# Editing a minibinder against an Arcicella DUF3846 protein

The target is a DUF3846 domain-containing protein from Arcicella.

Target sequence: MAKKIKALFIDVVKQTVTPIEIKNKFSEYYPLLECQIIEPIYLENSDVIYIDEEGLLCEQEGYFRLKGYPQVYAGHGLVIGTELNKQNEKDDGNCLSTLQDILNLIIFLRPNEVSGDDIEPFFEFIPYN

Starting binder: MTRAELTELNERIAREVWAKLRAGEITPREAQEELDAAAREIYRREGVGIRFKLRLMGPGAHQ

Modelled complex:
Amino acid sequence: MAKKIKALFIDVVKQTVTPIEIKNKFSEYYPLLECQIIEPIYLENSDVIYIDEEGLLCEQEGYFRLKGYPQVYAGHGLVIGTELNKQNEKDDGNCLSTLQDILNLIIFLRPNEVSGDDIEPFFEFIPYN
Amino acid sequence: MTRAELTELNERIAREVWAKLRAGEITPREAQEELDAAAREIYRREGVGIRFKLRLMGPGAHQ
């Protein structure tokens, strides 16, 4: 059964980070991120930032990057924690990051501060078994 | 195919799609569609899972 967790919402239009309470299920995340498929950005403290997996496939009103990292992300972000459930499986939980941690980490970018010429493909191997 | 040979193939596919993107010949969505098709073909031929993605690099990434 889904439960309410503490999260941080990264709003690239307003260029704000705000604490929120949200049920820990993907159907609650999609409307907030304005997308239909999400992907995680893994942080060193075991938190994740969920973003629109297809954000680069369309024009966006805002972007953000993480201080010290070269990659730029398109659209909003949602900072969520990681916990283990009763079956010892990873699940979404209260974020460990504070509001100030994320404010210190995030650099907001406007559309005129990024270039489509800097979009590049990459690949990774994935397990199917 | 060896892992090294697959890596070289995947790098070549990525470079070819990247050239089309930079030339304006395809959109990011069209590029992703080409990359998805390439990944499906590699899985069909080799049984190896590949995920091609697009990323946007910031100004400091190209020194």

Every structure and every change in binding described here is computed rather than measured.

1. Together, G49→A, F52→H and R55→M are predicted to make the binder bind far worse than the starting design, which remains the current lead. In that design, the binder's loop residue G49 hydrogen-bonds backbone to backbone with target I126. Along the binder's strand, F52 rests against target F123, and R55 forms a salt bridge with target E120. Histidine is more polar than phenylalanine and methionine has no charge, but the variant cannot be placed reliably on the target, and no single edit can be blamed.

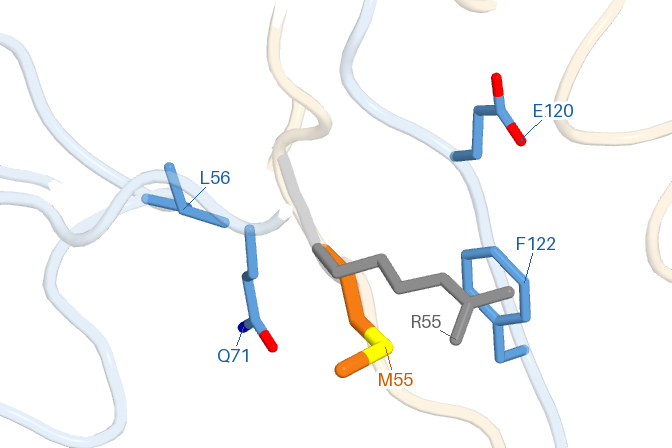
The R55→M site, with the old side chain in gray, the new one in orange, and target L56, Q71, E120 and F122 in blue. These views use one predicted model apiece and draw its polar contacts as dashes; only those that persist from model to model count as bonds in the text.

2. Next to the current lead, the E11→R variant is expected to bind far worse. E11, in the binder's first helix, lies against target F123, and with arginine there the modelled binding position becomes uncertain. Reversing the charge may be the trouble, though the contacts don't show why.

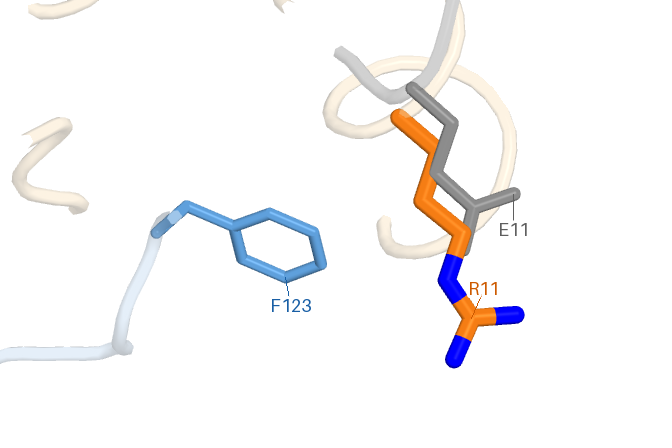
E11→R beside target F123.

3. For I50→L, F52→S and L56→F, the predicted outcome is a large loss. All three sit on the binder's strand. I50 touches target F123 and F125, F52 touches F123, and L56 fills a pocket lined by the target's L56, Y63, V72, V114, D118 and I119. Serine removes an aromatic surface while phenylalanine adds bulk in the pocket. Either could matter, but no dependable complex emerges to tell us.

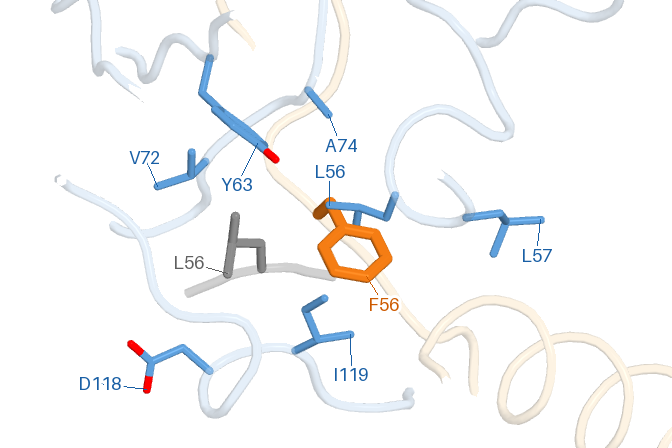
L56→F, with the variant laid onto the earlier design's pose, among target residues including L56, Y63, V72 and I119.

4. Following F52→P, the binder is expected to hold the target much less tightly, and it has no clear docked position. Proline removes the ring that met target F123. It also suits strands poorly, so it probably distorts the stretch where the binder's R51 and K53 pair with the backbone of target E124 and F122.

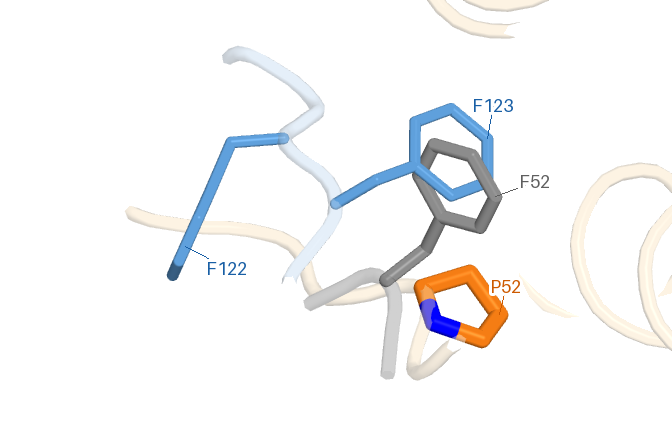
F52→P near target F122 and F123.

5. N10→A improves predicted binding, and this variant becomes the current lead. The position, in the binder's first helix, touches target F123 both before and after, so no new contact accounts for the gain. Alanine favors helices more than asparagine does, and its methyl group is plausibly a better neighbor for an aromatic ring than a polar amide is.

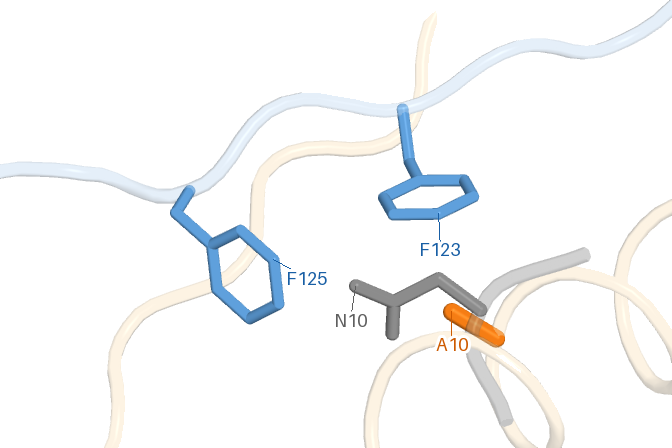
N10→A with target F123 and F125.

6. Compared with the current lead, the R55→F variant binds far worse in the model. The new ring on the binder's strand still touches target Q71 and F122, and the backbone hydrogen bond to E120 survives, but the salt bridge to E120 is gone. Nearby, binder K53 no longer rests on F122, nor binder M57 on E120. This position seems to need a charge partner for E120 more than it needs extra hydrophobic surface.

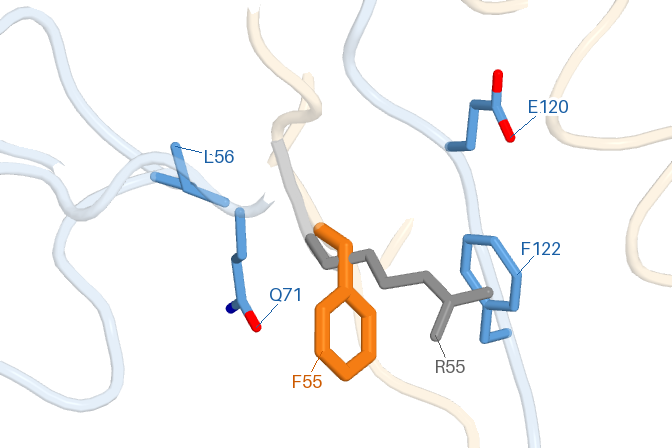
R55→F with target L56, Q71, E120 and F122.

7. The computed result of L56→F on its own is a large loss. The binder's leucine sat in the pocket around target Y63, V72 and I119, with its backbone hydrogen-bonded to V72. With phenylalanine, the model cannot settle on a complex. A broad, rigid ring probably fits badly here, and this edit may have been enough to sink variant 3.

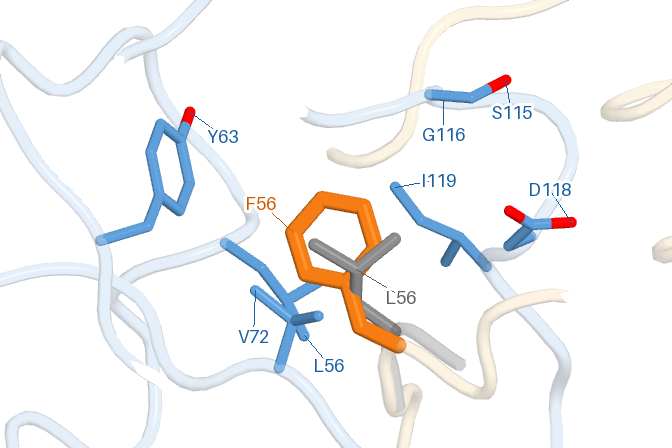
L56→F among target residues including L56, Y63, V72, D118 and I119.

8. After R22→A, the binder is predicted to bind less tightly than the current lead. This residue of the binder's first helix only grazes target D117, whether it is arginine or alanine, so the contacts don't explain the drop. A longer-range attraction between arginine and the acidic target surface is one possibility.

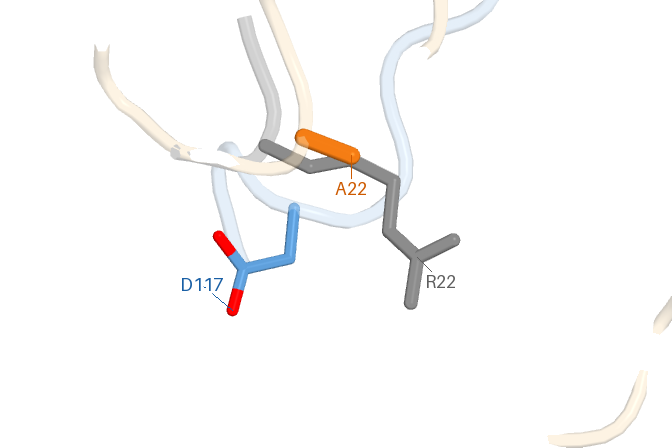
R22→A near target D117.

9. R3→A, Y43→R and V48→E together make modelled binding far worse and leave the binder's placement in doubt. In the current lead, R3 in the binder's first helix and V48 in a loop both touch target F125, while Y43 in its second helix meets target Y128. The edits shorten one side chain and put charges on the other two. That probably weakens the cover over these aromatic residues, though the individual effects can't be separated.

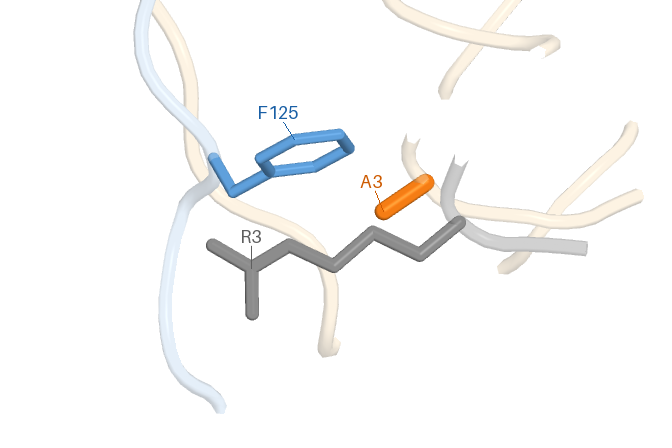
R3→A beside target F125, with the variant laid onto the earlier design's pose.

10. Set against the current lead, the variant with Y43→M, K53→I and L56→W is expected to bind far worse. The binder gives up the ring that met target Y128 and the charge that paired with target E39, and its pocket residue grows larger still than phenylalanine. No trustworthy complex results. Crowding in the pocket would agree with variant 7, but the other edits may contribute.

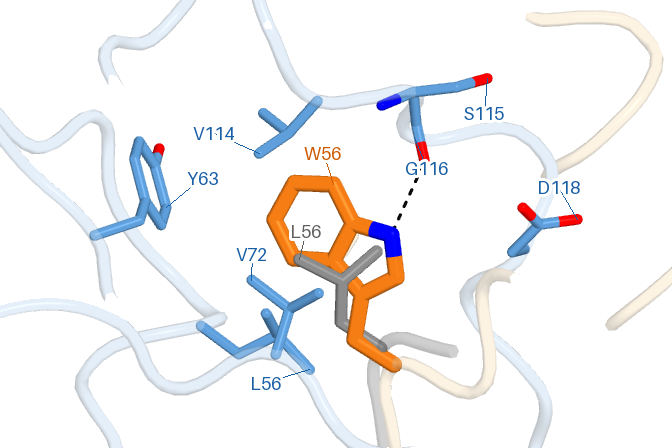
L56→W among target residues including L56, Y63, V72, V114 and D118.

11. For I50→M, L56→R and A61→F, the prediction is a large loss. On the binder's strand, M50 keeps the contacts with target F123 and F125. R56 stays at the pocket, losing target Y63 and adding a hydrogen bond to the backbone of S115. In the binder's tail, A61 brushed target P70, whereas F61 finds no lasting partner. A charge in a largely hydrophobic pocket is a likely cost, though this variant doesn't isolate it.

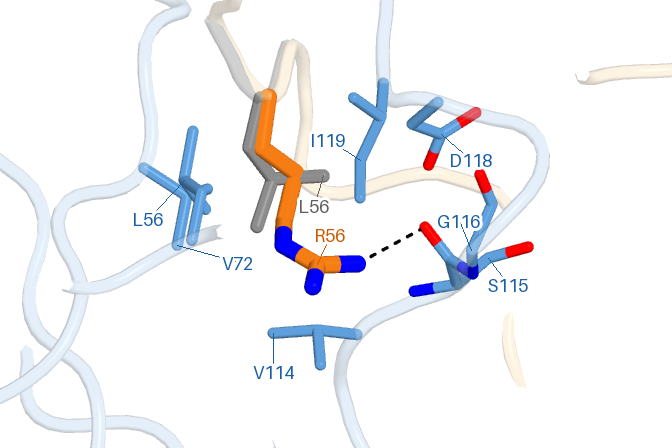
L56→R with target residues including V72, V114, S115, D118 and I119.

12. Following K53→R, the binder is expected to bind about as tightly as the current lead, so the edit is not kept. Arginine preserves this strand position's salt bridge with target E39, along with its side-chain contact and backbone hydrogen bond to F122. Binder R51 also gains a salt bridge with target E53, to no clear benefit. Either positive side chain appears to serve.

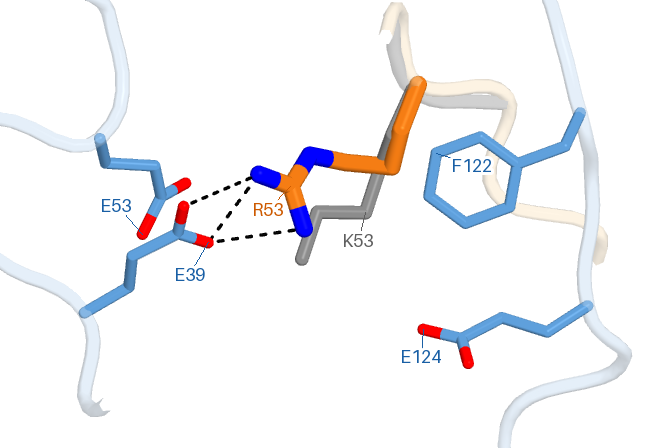
K53→R with target E39, E53, F122 and E124.

13. L56→M makes the binder bind better in the model, and the current lead now carries both A10 and M56. Methionine keeps the backbone hydrogen bond to target V72 and touches the same pocket residues as leucine, except Y63. The gain therefore isn't explained by added contacts. A slim, flexible, nonpolar chain may simply adapt to the pocket more easily than branched leucine or a rigid ring.

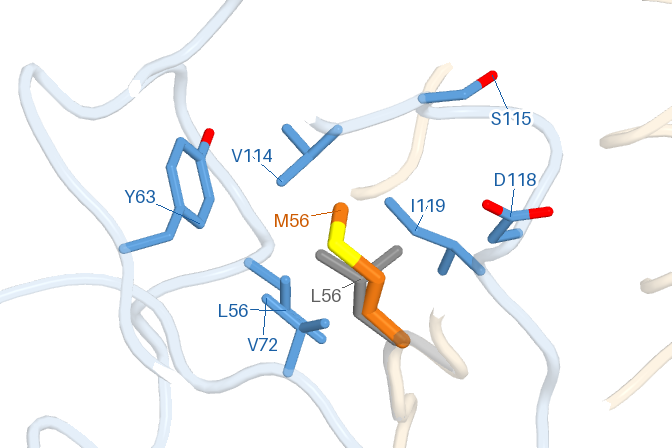
L56→M among target residues including L56, Y63, V72, V114 and I119.

14. Relative to the current lead, the K53→I variant has weaker predicted binding. The binder's strand keeps its backbone hydrogen bond to target F122, but the side chain loses both F122 and the salt bridge with E39. Binder R55 loses its salt bridge with target E120 as well. New contacts from binder R55 to Q71, M57 to F122 and H62 to E120 apparently don't compensate. Read alongside variant 12, this suggests that positive charge matters at position 53.

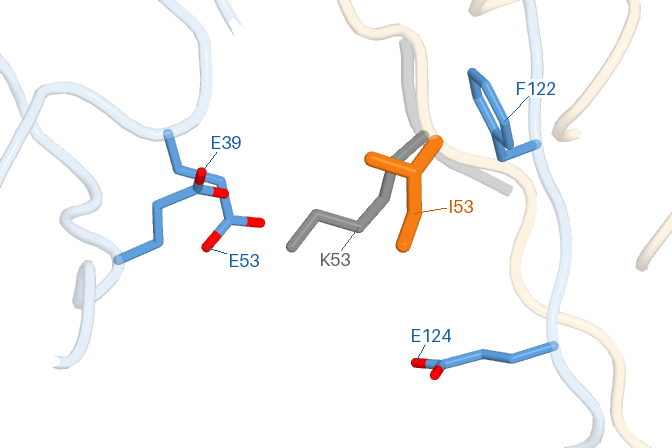
K53→I with target E39, E53, F122 and E124.

15. The predicted outcome for I50→Q is a large loss. Isoleucine on the binder's strand touched both target F123 and F125, while glutamine reaches only F123. Binder G49 also loses its backbone hydrogen bond to target I126, and binder E11 slips off F123. Contacts do appear elsewhere, from binder L6 to F123, L21 to I119 and K53 to E124. Even so, a polar side chain between these aromatic rings seems to loosen this end of the interface.

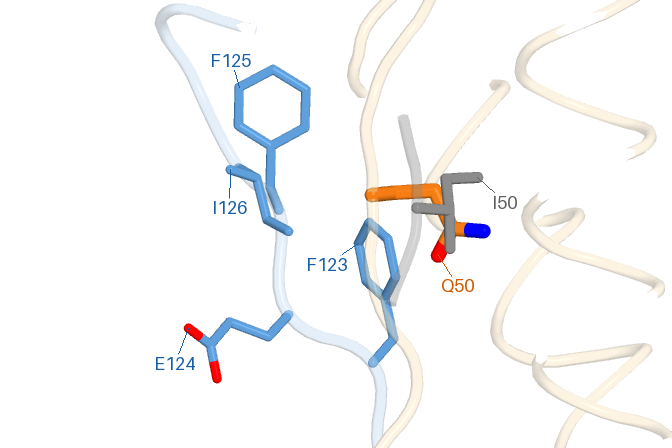
I50→Q with target F123, E124, F125 and I126.

16. With P59→L, the binder should bind about as well as the current lead, according to the model, and the edit is dropped. Proline in the binder's tail skims target D118, and leucine skims R65 and P70 instead. Neither engages the target much, which probably explains the lack of effect.

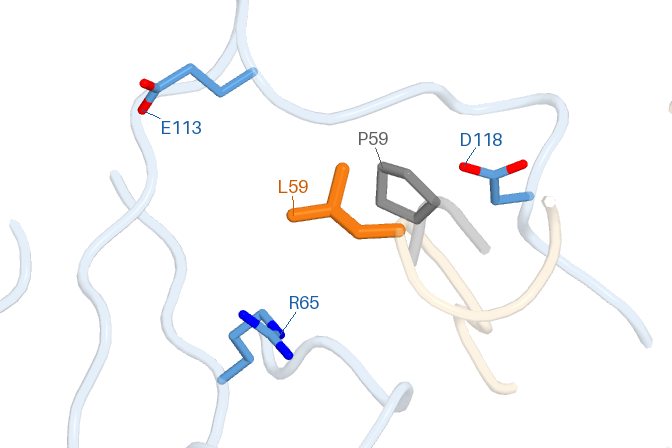
P59→L near target R65, E113 and D118.

17. Together, E11→L, W18→R and G58→S improve predicted binding, and all three are carried forward. In the binder's first helix, L11 keeps the contact with target F123 using a nonpolar side chain. R18 lies against target E120 and P121 as tryptophan did, and adds a salt bridge to E120. In the tail, S58 keeps the backbone hydrogen bond to target P70, adds another to that residue's backbone, and touches R65. Binder R22 now hydrogen-bonds to the backbone of target D117, and R55 gains a contact with Q71. Each edit makes chemical sense, but none can be credited alone.

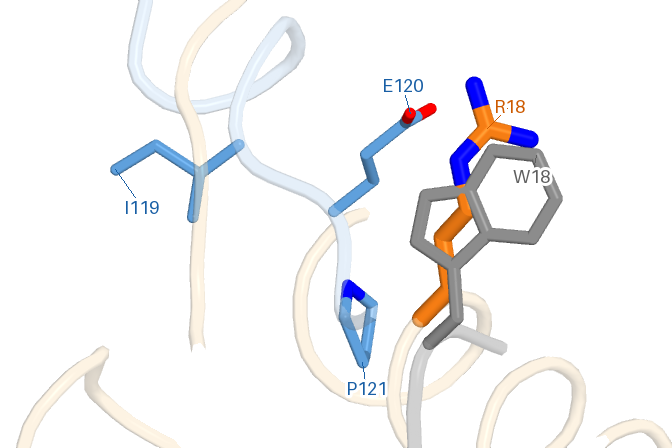
W18→R with target I119, E120 and P121.

Variant 17 is the best design overall. It carries N10→A, E11→L, W18→R, L56→M and G58→S, and it is predicted to bind far better than the starting design, with a confidently modelled interface.

Final binder: MTRAELTELALRIAREVRAKLRAGEITPREAQEELDAAAREIYRREGVGIRFKLRMMSPGAHQ

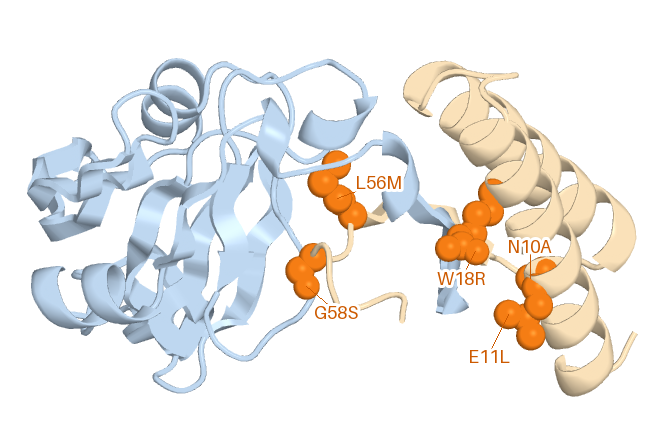
The whole final complex, with the target in pale blue, the binder in pale orange, and the side chains that differ from the start as orange spheres.

So what does this target want? The predictions favor a binder strand that pairs with the target's own, with backbone hydrogen bonds from binder positions 49 to 57 running along target I126 to D118. They also favor nonpolar cover for target F123 and F125, supplied by binder I50, F52 and A10, with L11 in the best combination. At binder position 56, flexible methionine does best in the pocket around target V72 and I119, ahead of leucine.

For the target's acidic residues, the predictions favor positive partners: lysine or arginine at binder position 53 for E39, and arginine at 55 for E120. R22 is worth keeping near target D117, and R18 and S58 belong to the best design, although neither was tested alone. The models argue against proline at binder position 52, glutamine at 50, arginine at 11, a bulky ring at 56, and trading the charge at 53 or 55 for a hydrophobic side chain.